Client: The target is a HigA family addiction module antidote protein from Pseudomonadota: MTRISNPPHPGETLREDVLPALGLTVTEAAAQLGVTRAALSRVLNGRAAISPEMALRIEGWLGIENGGRADLWLAEQLAYDLAQARAKGMPKVIRARA

The starting antibody Fv is: VH: EVQLVESGGGLVQPGRSLRLSCAASGFTSRFSISNWVRQAPGKGLEWVSGIHPVASYTSYADSVQGRFTISRDNGKNSLYLQMNSLRAEDTALYFCAKFILVARNGISTWVWGQGTMVTVSS VL: QSELTQPRSVSGSPGQSVTISCTGSSSNIGGGYGVHWYQQHPGKAPKLLISGDNKRPSGVPDRFSGSKSGNTASLTISGLQAEDEADYYCQSVVYSTSSWVFGTGTDVTVL

Predicted starting complex, target first:
Amino acid sequence: MTRISNPPHPGETLREDVLPALGLTVTEAAAQLGVTRAALSRVLNGRAAISPEMALRIEGWLGIENGGRADLWLAEQLAYDLAQARAKGMPKVIRARA
Amino acid sequence: EVQLVESGGGLVQPGRSLRLSCAASGFTSRFSISNWVRQAPGKGLEWVSGIHPVASYTSYADSVQGRFTISRDNGKNSLYLQMNSLRAEDTALYFCAKFILVARNGISTWVWGQGTMVTVSS
Amino acid sequence: QSELTQPRSVSGSPGQSVTISCTGSSSNIGGGYGVHWYQQHPGKAPKLLISGDNKRPSGVPDRFSGSKSGNTASLTISGLQAEDEADYYCQSVVYSTSSWVFGTGTDVTVL
């Protein structure tokens, strides 16, 4: 199977899957997460990364058994960020030497 | 309501392969934690593999690592288990279980299928 | 394979209470993550009785209750009824791998 190296921003998963499954508005979800509506909206629209603090809020909010593992949300953000960086071209570096 | 139906079980010789399928009907959330659990005849429940909706994270019991592969197709609302290099000890009834996130008022719950039987025998 | 130990069987008369223990380790039950309990009648798929240590899903009678202390979870069936005769399994999750771990199973007999 060919690997796709263009993973979605994890905010898309929150916007498209999690909020609809919970039946929550952005305002209601932000209140439950303990963040401002504006801060959550930026994450949902891919304009801000999921920070470690936000990932821990999601973990407490959903529970680890219900898809809330903070390390997995951060891994999805990392995959997105790395894919975006690679699309800009590899930086020029010298192979490490002893 | 959500119903899960497993298929693909059967009688096979050791070393052969089978692919199990689990089709979900009713509810179609893409945010679904899904697992395969097996039960050998007269024995208890044994977790086999799981797939998480975030980062496509997969995990496996030690007894099947490297031989079994879990996957999903959200477009077909289906979960799969590719089982290679089957052994006699893999003989069991295989259940799929999916997490159902309840939108209001309720407690989120796991839904189980009725199972598909896999027999590995000479 | 399973790290969760349950008694092989327990029994009680109708109307009595029985308690099933489920003992694991700090890497699963003791790690602070929820313990689930399942009921399985012969020939049937497991049914979730208790979620997250002590929460009853809709449709589960209030005679079923759960608790957890340290590395041990417990399921109590108060007011035992004939239909409660079944196998019962506890289940926990290992955080680092998302692996499930089941208990060894307990056969409940109604006398």
């Amino acid at each position: 199977m060919t690997r796709i190296s263009n993973p979605p921003h994890p905010g898309e998963t929150l916007r498209e899957d999690v909020l609809p499954a919970l039946g929550l508005t952005v305002t209601e979800a932000a209140a439950q997460l303990g963040v401002t509506r504006a801060a959550l909206s930026r994450v949902l629209n891919g304009r801000a990364a999921i920070s470690p603090e936000m990932a821990l809020r999601i973990e407490g909010w959903l529970g680890i058994e219900n898809g809330g593992r903070a390390d997995l949300w951060l891994a999805e953000q990392l995959a997105y960020d790395l894919a975006q960086a690679r699309a800009k071209g590899m930086p020029k570096v010298i192979r490490a030497r002893a | 309501e959500v119903q899960l139906v497993e298929s693909g079980g059967g009688l096979v010789q050791p070393g052969r392969s089978l692919r199990l399928s689990c089709a979900a009907s009713g509810f179609t959330s893409r945010f679904s934690i899904s697992n395969w659990v097996r039960q050998a005849p007269g024995k208890g429940l044994e977790w086999v593999s799981g797939i998480h909706p975030v980062a496509s994270y997969t995990s496996y019991a030690d007894s099947v690592q490297g031989r079994f592969t879990i996957s999903r197709d959200n477009g077909k609302n289906s979960l799969y288990l590719q089982m290679n290099s089957l052994r006699a000890e893999d003989t069991a009834l295989y259940f799929c279980a999916k997490f159902i996130l309840v939108a209001r008022n309720g407690i989120s719950t796991w839904v189980w299928g009725q199972g598909t039987m896999v027999t590995v025998s000479s | 394979q399973s790290e969760l130990t349950q008694p092989r069987s327990v029994s009680g008369s109708p109307g009595q209470s029985v308690t099933i223990s489920c003992t694991g380790s700090s890497s699963n039950i003791g790690g602070g993550y929820g313990v689930h309990w399942y009921q399985q009648h012969p020939g049937k798929a497991p049914k979730l009785l208790i979620s997250g240590d002590n929460k009853r899903p809709s449709g589960v009678p209030d005679r079923f209750s759960g608790s957890k202390s340290g590395n041990t979870a417990s399921l109590t069936i108060s007011g035992l009824q004939a239909e409660d005769e079944a196998d019962y399994y506890c289940q926990s999750v290992v955080y680092s791998t998302s692996s499930w771990v089941f208990g060894t199973g307990t056969d409940v007999t109604v006398l």

How does it sit?

Consultant: All the structures and binding effects here are predicted by computation rather than measured. Numbering is sequential along each chain.

In heavy CDR1, Arg30 forms a salt bridge with target Asp17, and Phe31 nestles among target Thr13, Asp17, Val18, Leu62, Gly67 and Trp73. Heavy CDR2 lies against the target helix bearing Leu72, while heavy CDR3 reaches target Ala21, Leu22 and Asn66. The light chain meets a target loop at Ile64, Glu65 and Arg69.

Client: What does tyrosine in place of heavy His52 do?

Consultant: Predicted binding is about the same. Histidine rests against target Gly67 and Leu72. Tyrosine keeps those contacts, reaches Arg69 and hydrogen-bonds to the target backbone at Ile64, Gly68 and Arg69. The extra bonds bring no evident gain, so the starting design remains the current lead.

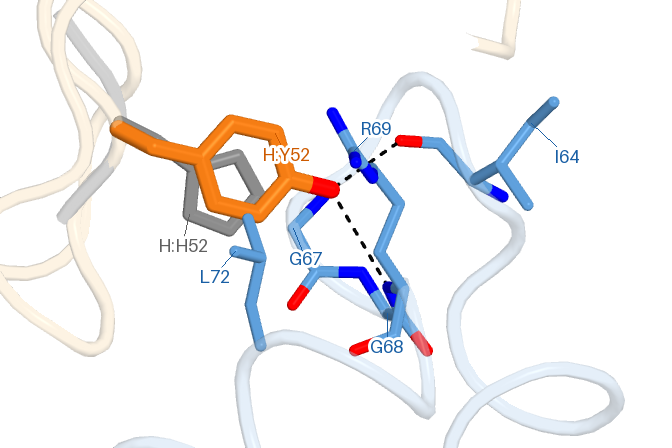
Tyrosine (new, orange) in place of heavy His52 (old, gray), with target Ile64, Gly67, Gly68, Arg69 and Leu72 in blue. Throughout, dashed lines are the polar contacts of just the one model drawn; some don't hold up in repeat predictions, and the text doesn't count them.

Client: And glutamine in place of light Tyr95?

Consultant: The variant is about as likely to bind, by the model. Neither side chain holds a steady target contact from this CDR3 position, and tyrosine stays.

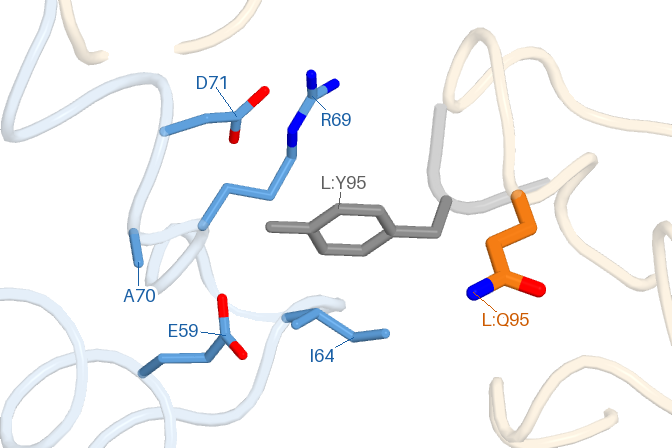
Glutamine in place of light Tyr95, with target Ile64, Arg69 and Asp71.

Client: Next door, threonine in place of light Ser96?

Consultant: Predicted binding hardly changes, and serine is kept. Serine has no lasting contact, and threonine only grazes target Arg69. Light His36 loses its contact with target Glu65, which suggests that contact matters little.

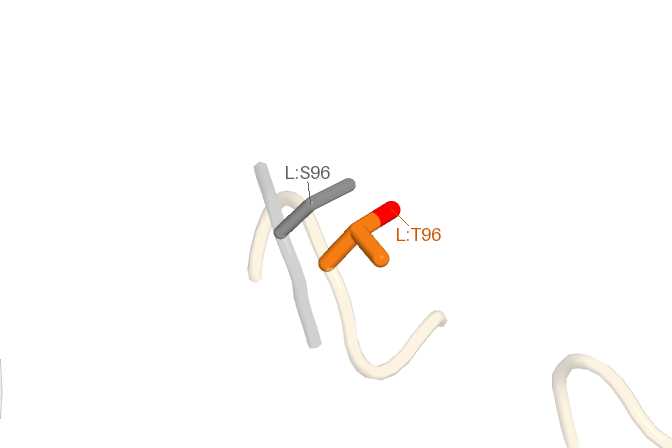
Threonine in place of light Ser96, with no target residue near enough to draw.

Client: What about heavy-chain tyrosine in place of Arg30, tryptophan in place of Tyr57 and glutamate in place of Phe99?

Consultant: Together they are predicted to diminish binding sharply. The original residues meet target Asp17, Leu72 and Asn66, respectively, but the variant cannot be placed reliably. Removing a positive charge and adding a negative one may suit this acidic surface poorly, though no single mutation can be blamed.

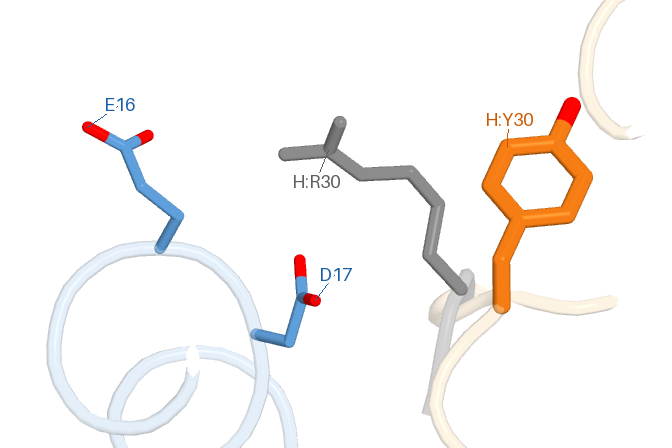
Tyrosine in place of heavy Arg30, overlaid on the earlier pose beside target Glu16 and Asp17.

Client: And just threonine in place of heavy Arg30?

Consultant: Predicted binding is weaker. The salt bridge and packing with target Asp17 give way to a hydrogen bond. A short, neutral side chain probably cannot match arginine's attraction to the carboxylate.

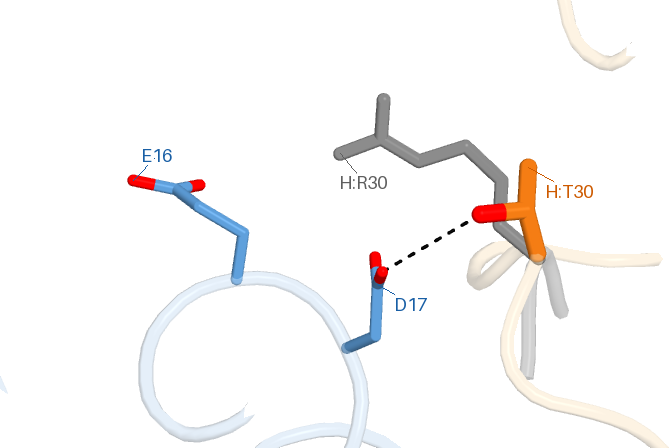
Threonine in place of heavy Arg30, beside target Glu16 and Asp17.

Client: Suppose we have asparagine in place of heavy Phe31, tryptophan in place of heavy Leu101 and threonine in place of light His36?

Consultant: By the model, that variant is far less likely to bind. In the current lead, Phe31 fills the patch around target Val18 and Trp73, Leu101 touches target Ala21 and Leu22, and His36 meets target Glu65. No dependable arrangement emerges afterward, and the mutations' effects cannot be separated.

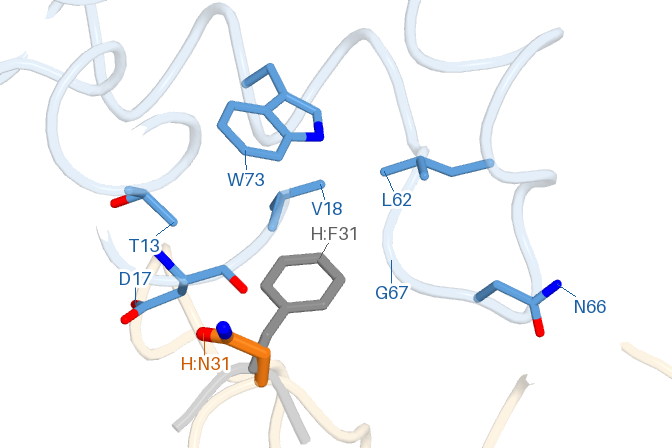
Asparagine in place of heavy Phe31, overlaid on the earlier pose with target Val18, Leu62 and Trp73.

Client: How does valine in place of heavy His52 fare?

Consultant: It is predicted to diminish binding. Valine keeps target Leu72 but loses Gly67. Histidine and tyrosine both span those residues, so the reach of a ring seems useful here.

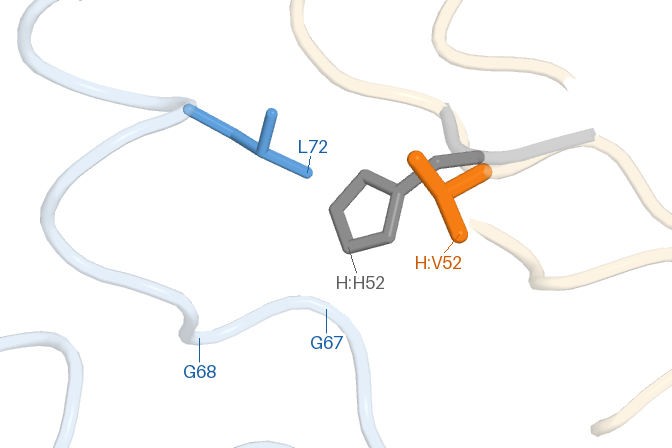
Valine in place of heavy His52, with target Gly67, Gly68 and Leu72.

Client: Glycine in place of heavy Phe31?

Consultant: Predicted binding is far weaker, with no trustworthy pose. Glycine removes the ring that lies against target Val18, Leu62 and Trp73, presumably leaving that hydrophobic patch unfilled.

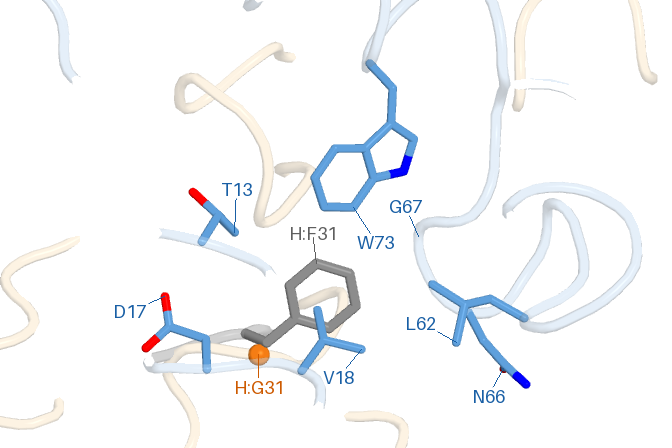
Glycine in place of heavy Phe31, with target Val18, Leu62 and Trp73.

Client: What happens with phenylalanine in place of heavy Arg30?

Consultant: The mutation is predicted to diminish binding greatly, and the antibody's placement becomes uncertain. Phenylalanine offers target Asp17 neither arginine's salt bridge nor threonine's hydrogen bond, which may explain why it fares worse than both.

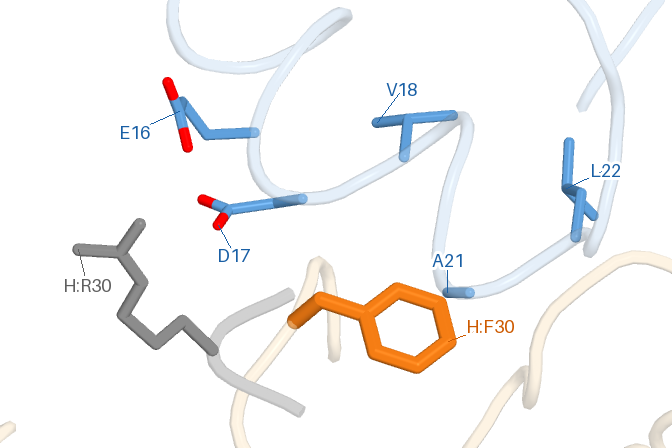
Phenylalanine in place of heavy Arg30, overlaid on the earlier pose near target Glu16, Asp17 and Ala21.

Client: And glycine in place of light Ser98?

Consultant: This variant is less likely to bind, by the model. Serine sits against target Arg69 and hydrogen-bonds to it, whereas glycine only brushes it. The missing hydroxyl is a likely cause, perhaps along with a looser CDR3 loop.

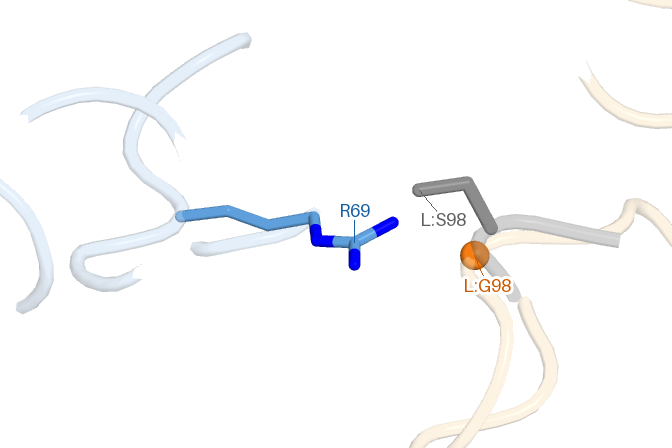
Glycine in place of light Ser98, beside target Arg69.

Client: What of glutamine in place of heavy Phe31?

Consultant: Predicted binding is much weaker, and no convincing complex forms. Glutamine has length, but its polar amide is probably a poor substitute for a phenyl ring against target Val18 and Leu62.

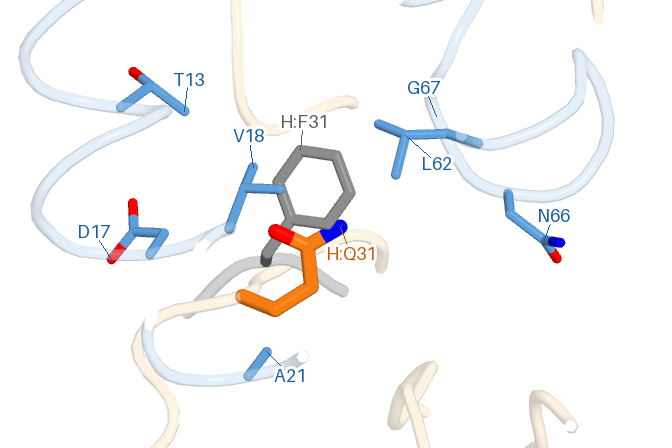
Glutamine in place of heavy Phe31, with target Thr13, Val18 and Leu62.

Client: And histidine in place of heavy Phe31?

Consultant: The model makes it far less likely to bind, leaving its contacts uncertain. Histidine is aromatic but smaller and more polar than phenylalanine, so a ring alone appears insufficient for the patch around target Trp73.

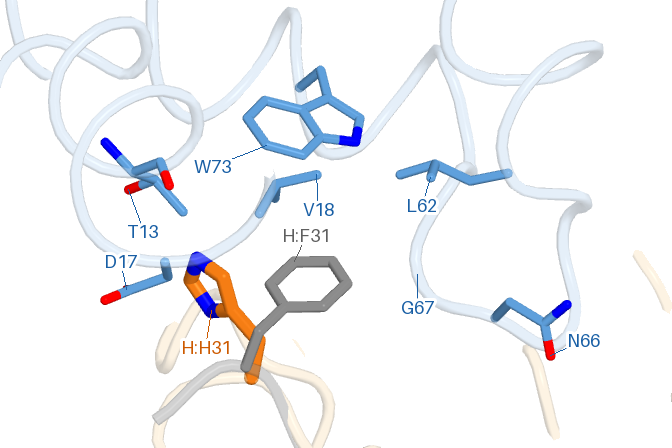
Histidine in place of heavy Phe31, overlaid on the earlier pose with target Val18, Leu62 and Trp73.

Client: How about tyrosine in place of heavy His52, methionine in place of heavy Tyr57 and phenylalanine in place of light Val93?

Consultant: The combination is predicted to boost binding and becomes the current lead. Tyr52 keeps histidine's contacts, adds target Arg69 and hydrogen-bonds to the target backbone at Ile64, Gly67, Gly68 and Arg69. Met57 rests on target Leu72, as tyrosine does. Where Val93 merely skims target Glu65, Phe93 presses against both Ile64 and Glu65.

Nearby, light Trp100 gains contact with target Glu65 as light His36 loses it, and heavy Ile33 leaves target Gly67. Fuller coverage of this loop may explain the gain. Tyr52 alone makes no clear difference, so the other mutations probably contribute, but their shares are unknown.

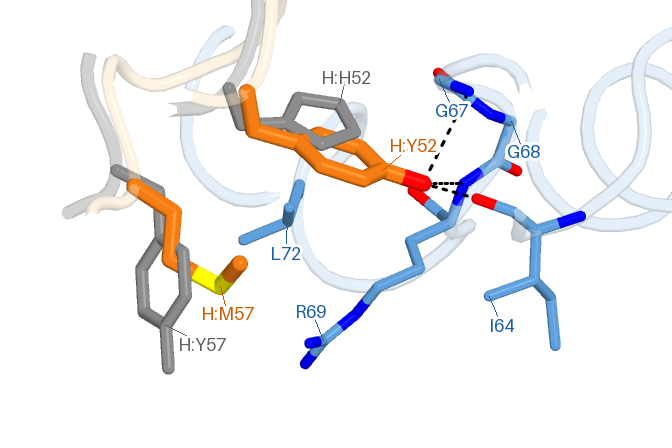
Tyrosine in place of heavy His52 and methionine in place of heavy Tyr57, with target Ile64, Gly67, Gly68, Arg69 and Leu72.

Client: On that lead, what does histidine in place of light Tyr33 do?

Consultant: Predicted binding is weaker, so tyrosine stays. In the current lead this CDR1 tyrosine only lightly touches target Ile64 and Glu65, while histidine settles against Ile64. Those contacts don't explain the loss.

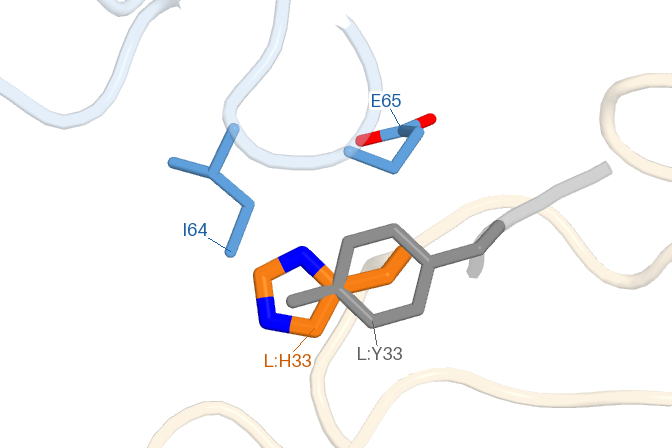
Histidine in place of light Tyr33, beside target Ile64 and Glu65.

Client: Lysine in place of heavy Phe99?

Consultant: Predicted binding is far stronger, making this the current lead. Phenylalanine simply leans on target Asn66 from CDR3, whereas lysine hydrogen-bonds to it. A donor plausibly suits that amide better than a nonpolar ring does. The positive charge may also complement nearby target Glu65, although no salt bridge is modelled.

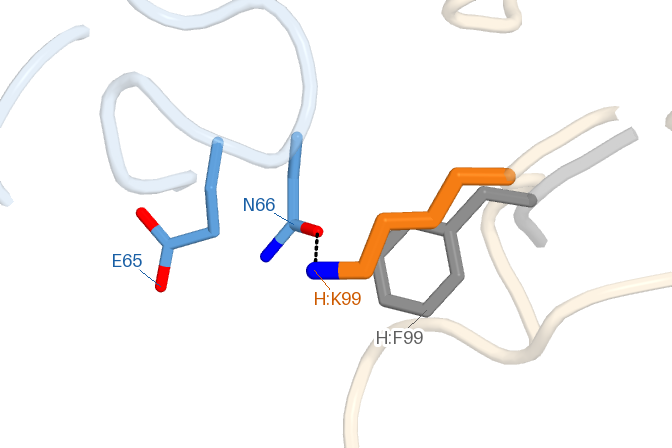
Lysine in place of heavy Phe99, beside target Glu65 and Asn66.

Client: And glutamine in place of heavy Thr28?

Consultant: It is predicted to boost binding and joins the current lead. Threonine has no consistent target contact, but glutamine reaches target Ala21. Heavy Arg30 also gains a hydrogen bond to the backbone of target Glu16. The longer side chain may help seat CDR1 against this helix.

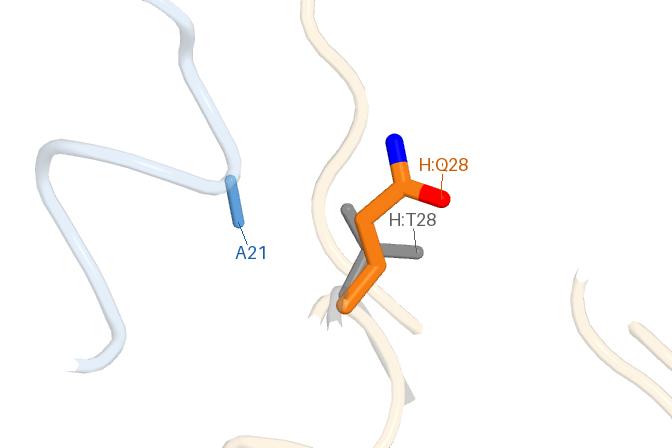
Glutamine in place of heavy Thr28, beside target Ala21.

Client: What about serine in place of heavy Phe31?

Consultant: That variant is much less likely to bind, by the model, and has no reliable placement. In the current lead, phenylalanine contacts target Thr13, Val18, Leu62, Gly67 and Trp73. Small, polar serine presumably cannot cover that surface, even with the gains elsewhere.

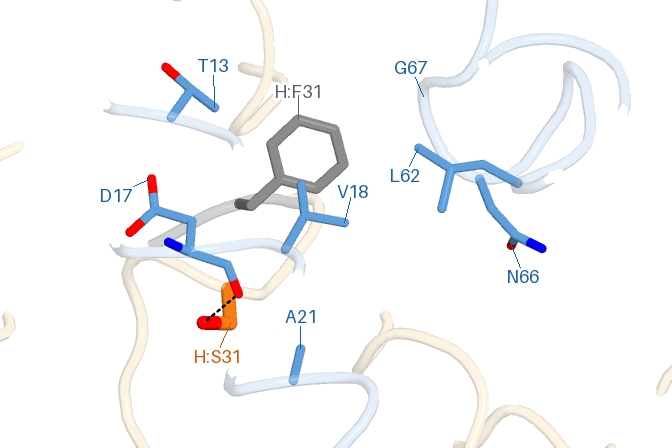
Serine in place of heavy Phe31, with target Thr13, Val18, Leu62 and Gly67.

Client: Which design comes out best overall?

Consultant: The one with heavy Gln28, Tyr52, Met57 and Lys99, plus light Phe93. Its predicted binding is far stronger than the starting design's, and its interface is modelled with confidence. Its sequence is: VH: EVQLVESGGGLVQPGRSLRLSCAASGFQSRFSISNWVRQAPGKGLEWVSGIYPVASMTSYADSVQGRFTISRDNGKNSLYLQMNSLRAEDTALYFCAKKILVARNGISTWVWGQGTMVTVSS VL: QSELTQPRSVSGSPGQSVTISCTGSSSNIGGGYGVHWYQQHPGKAPKLLISGDNKRPSGVPDRFSGSKSGNTASLTISGLQAEDEADYYCQSFVYSTSSWVFGTGTDVTVL

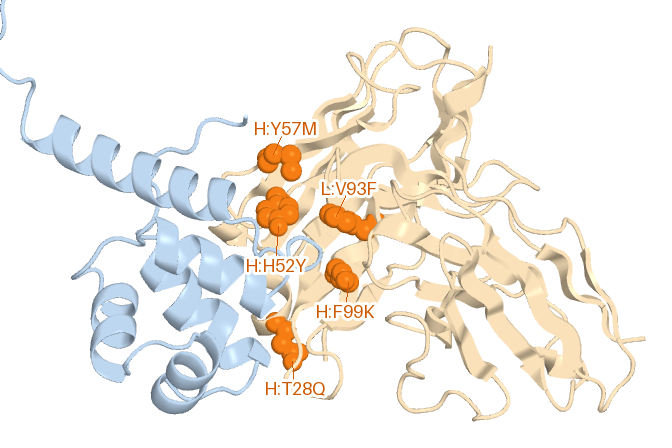
The whole final complex, with the target pale blue, the antibody pale orange and the side chains that differ from the start as orange spheres.

Client: So what does this target want from a binder?

Consultant: The predictions favor a large hydrophobic ring at heavy position 31, against target Val18, Leu62 and Trp73. Around it, they favor polar partners for polar residues: heavy Arg30 for target Asp17, heavy Lys99 for target Asn66 and light Ser98 for target Arg69. Heavy Gln28 supplies the reach to target Ala21.

Along the target stretch from Ile64 to Leu72, they favor keeping light Tyr33 and a ring at heavy position 52, with heavy Tyr52, heavy Met57 and light Phe93 supported as a set.

They argue against small or polar residues at heavy position 31, losing the positive charge at heavy 30, shortening heavy 52 to valine and stripping the hydroxyl from light 98.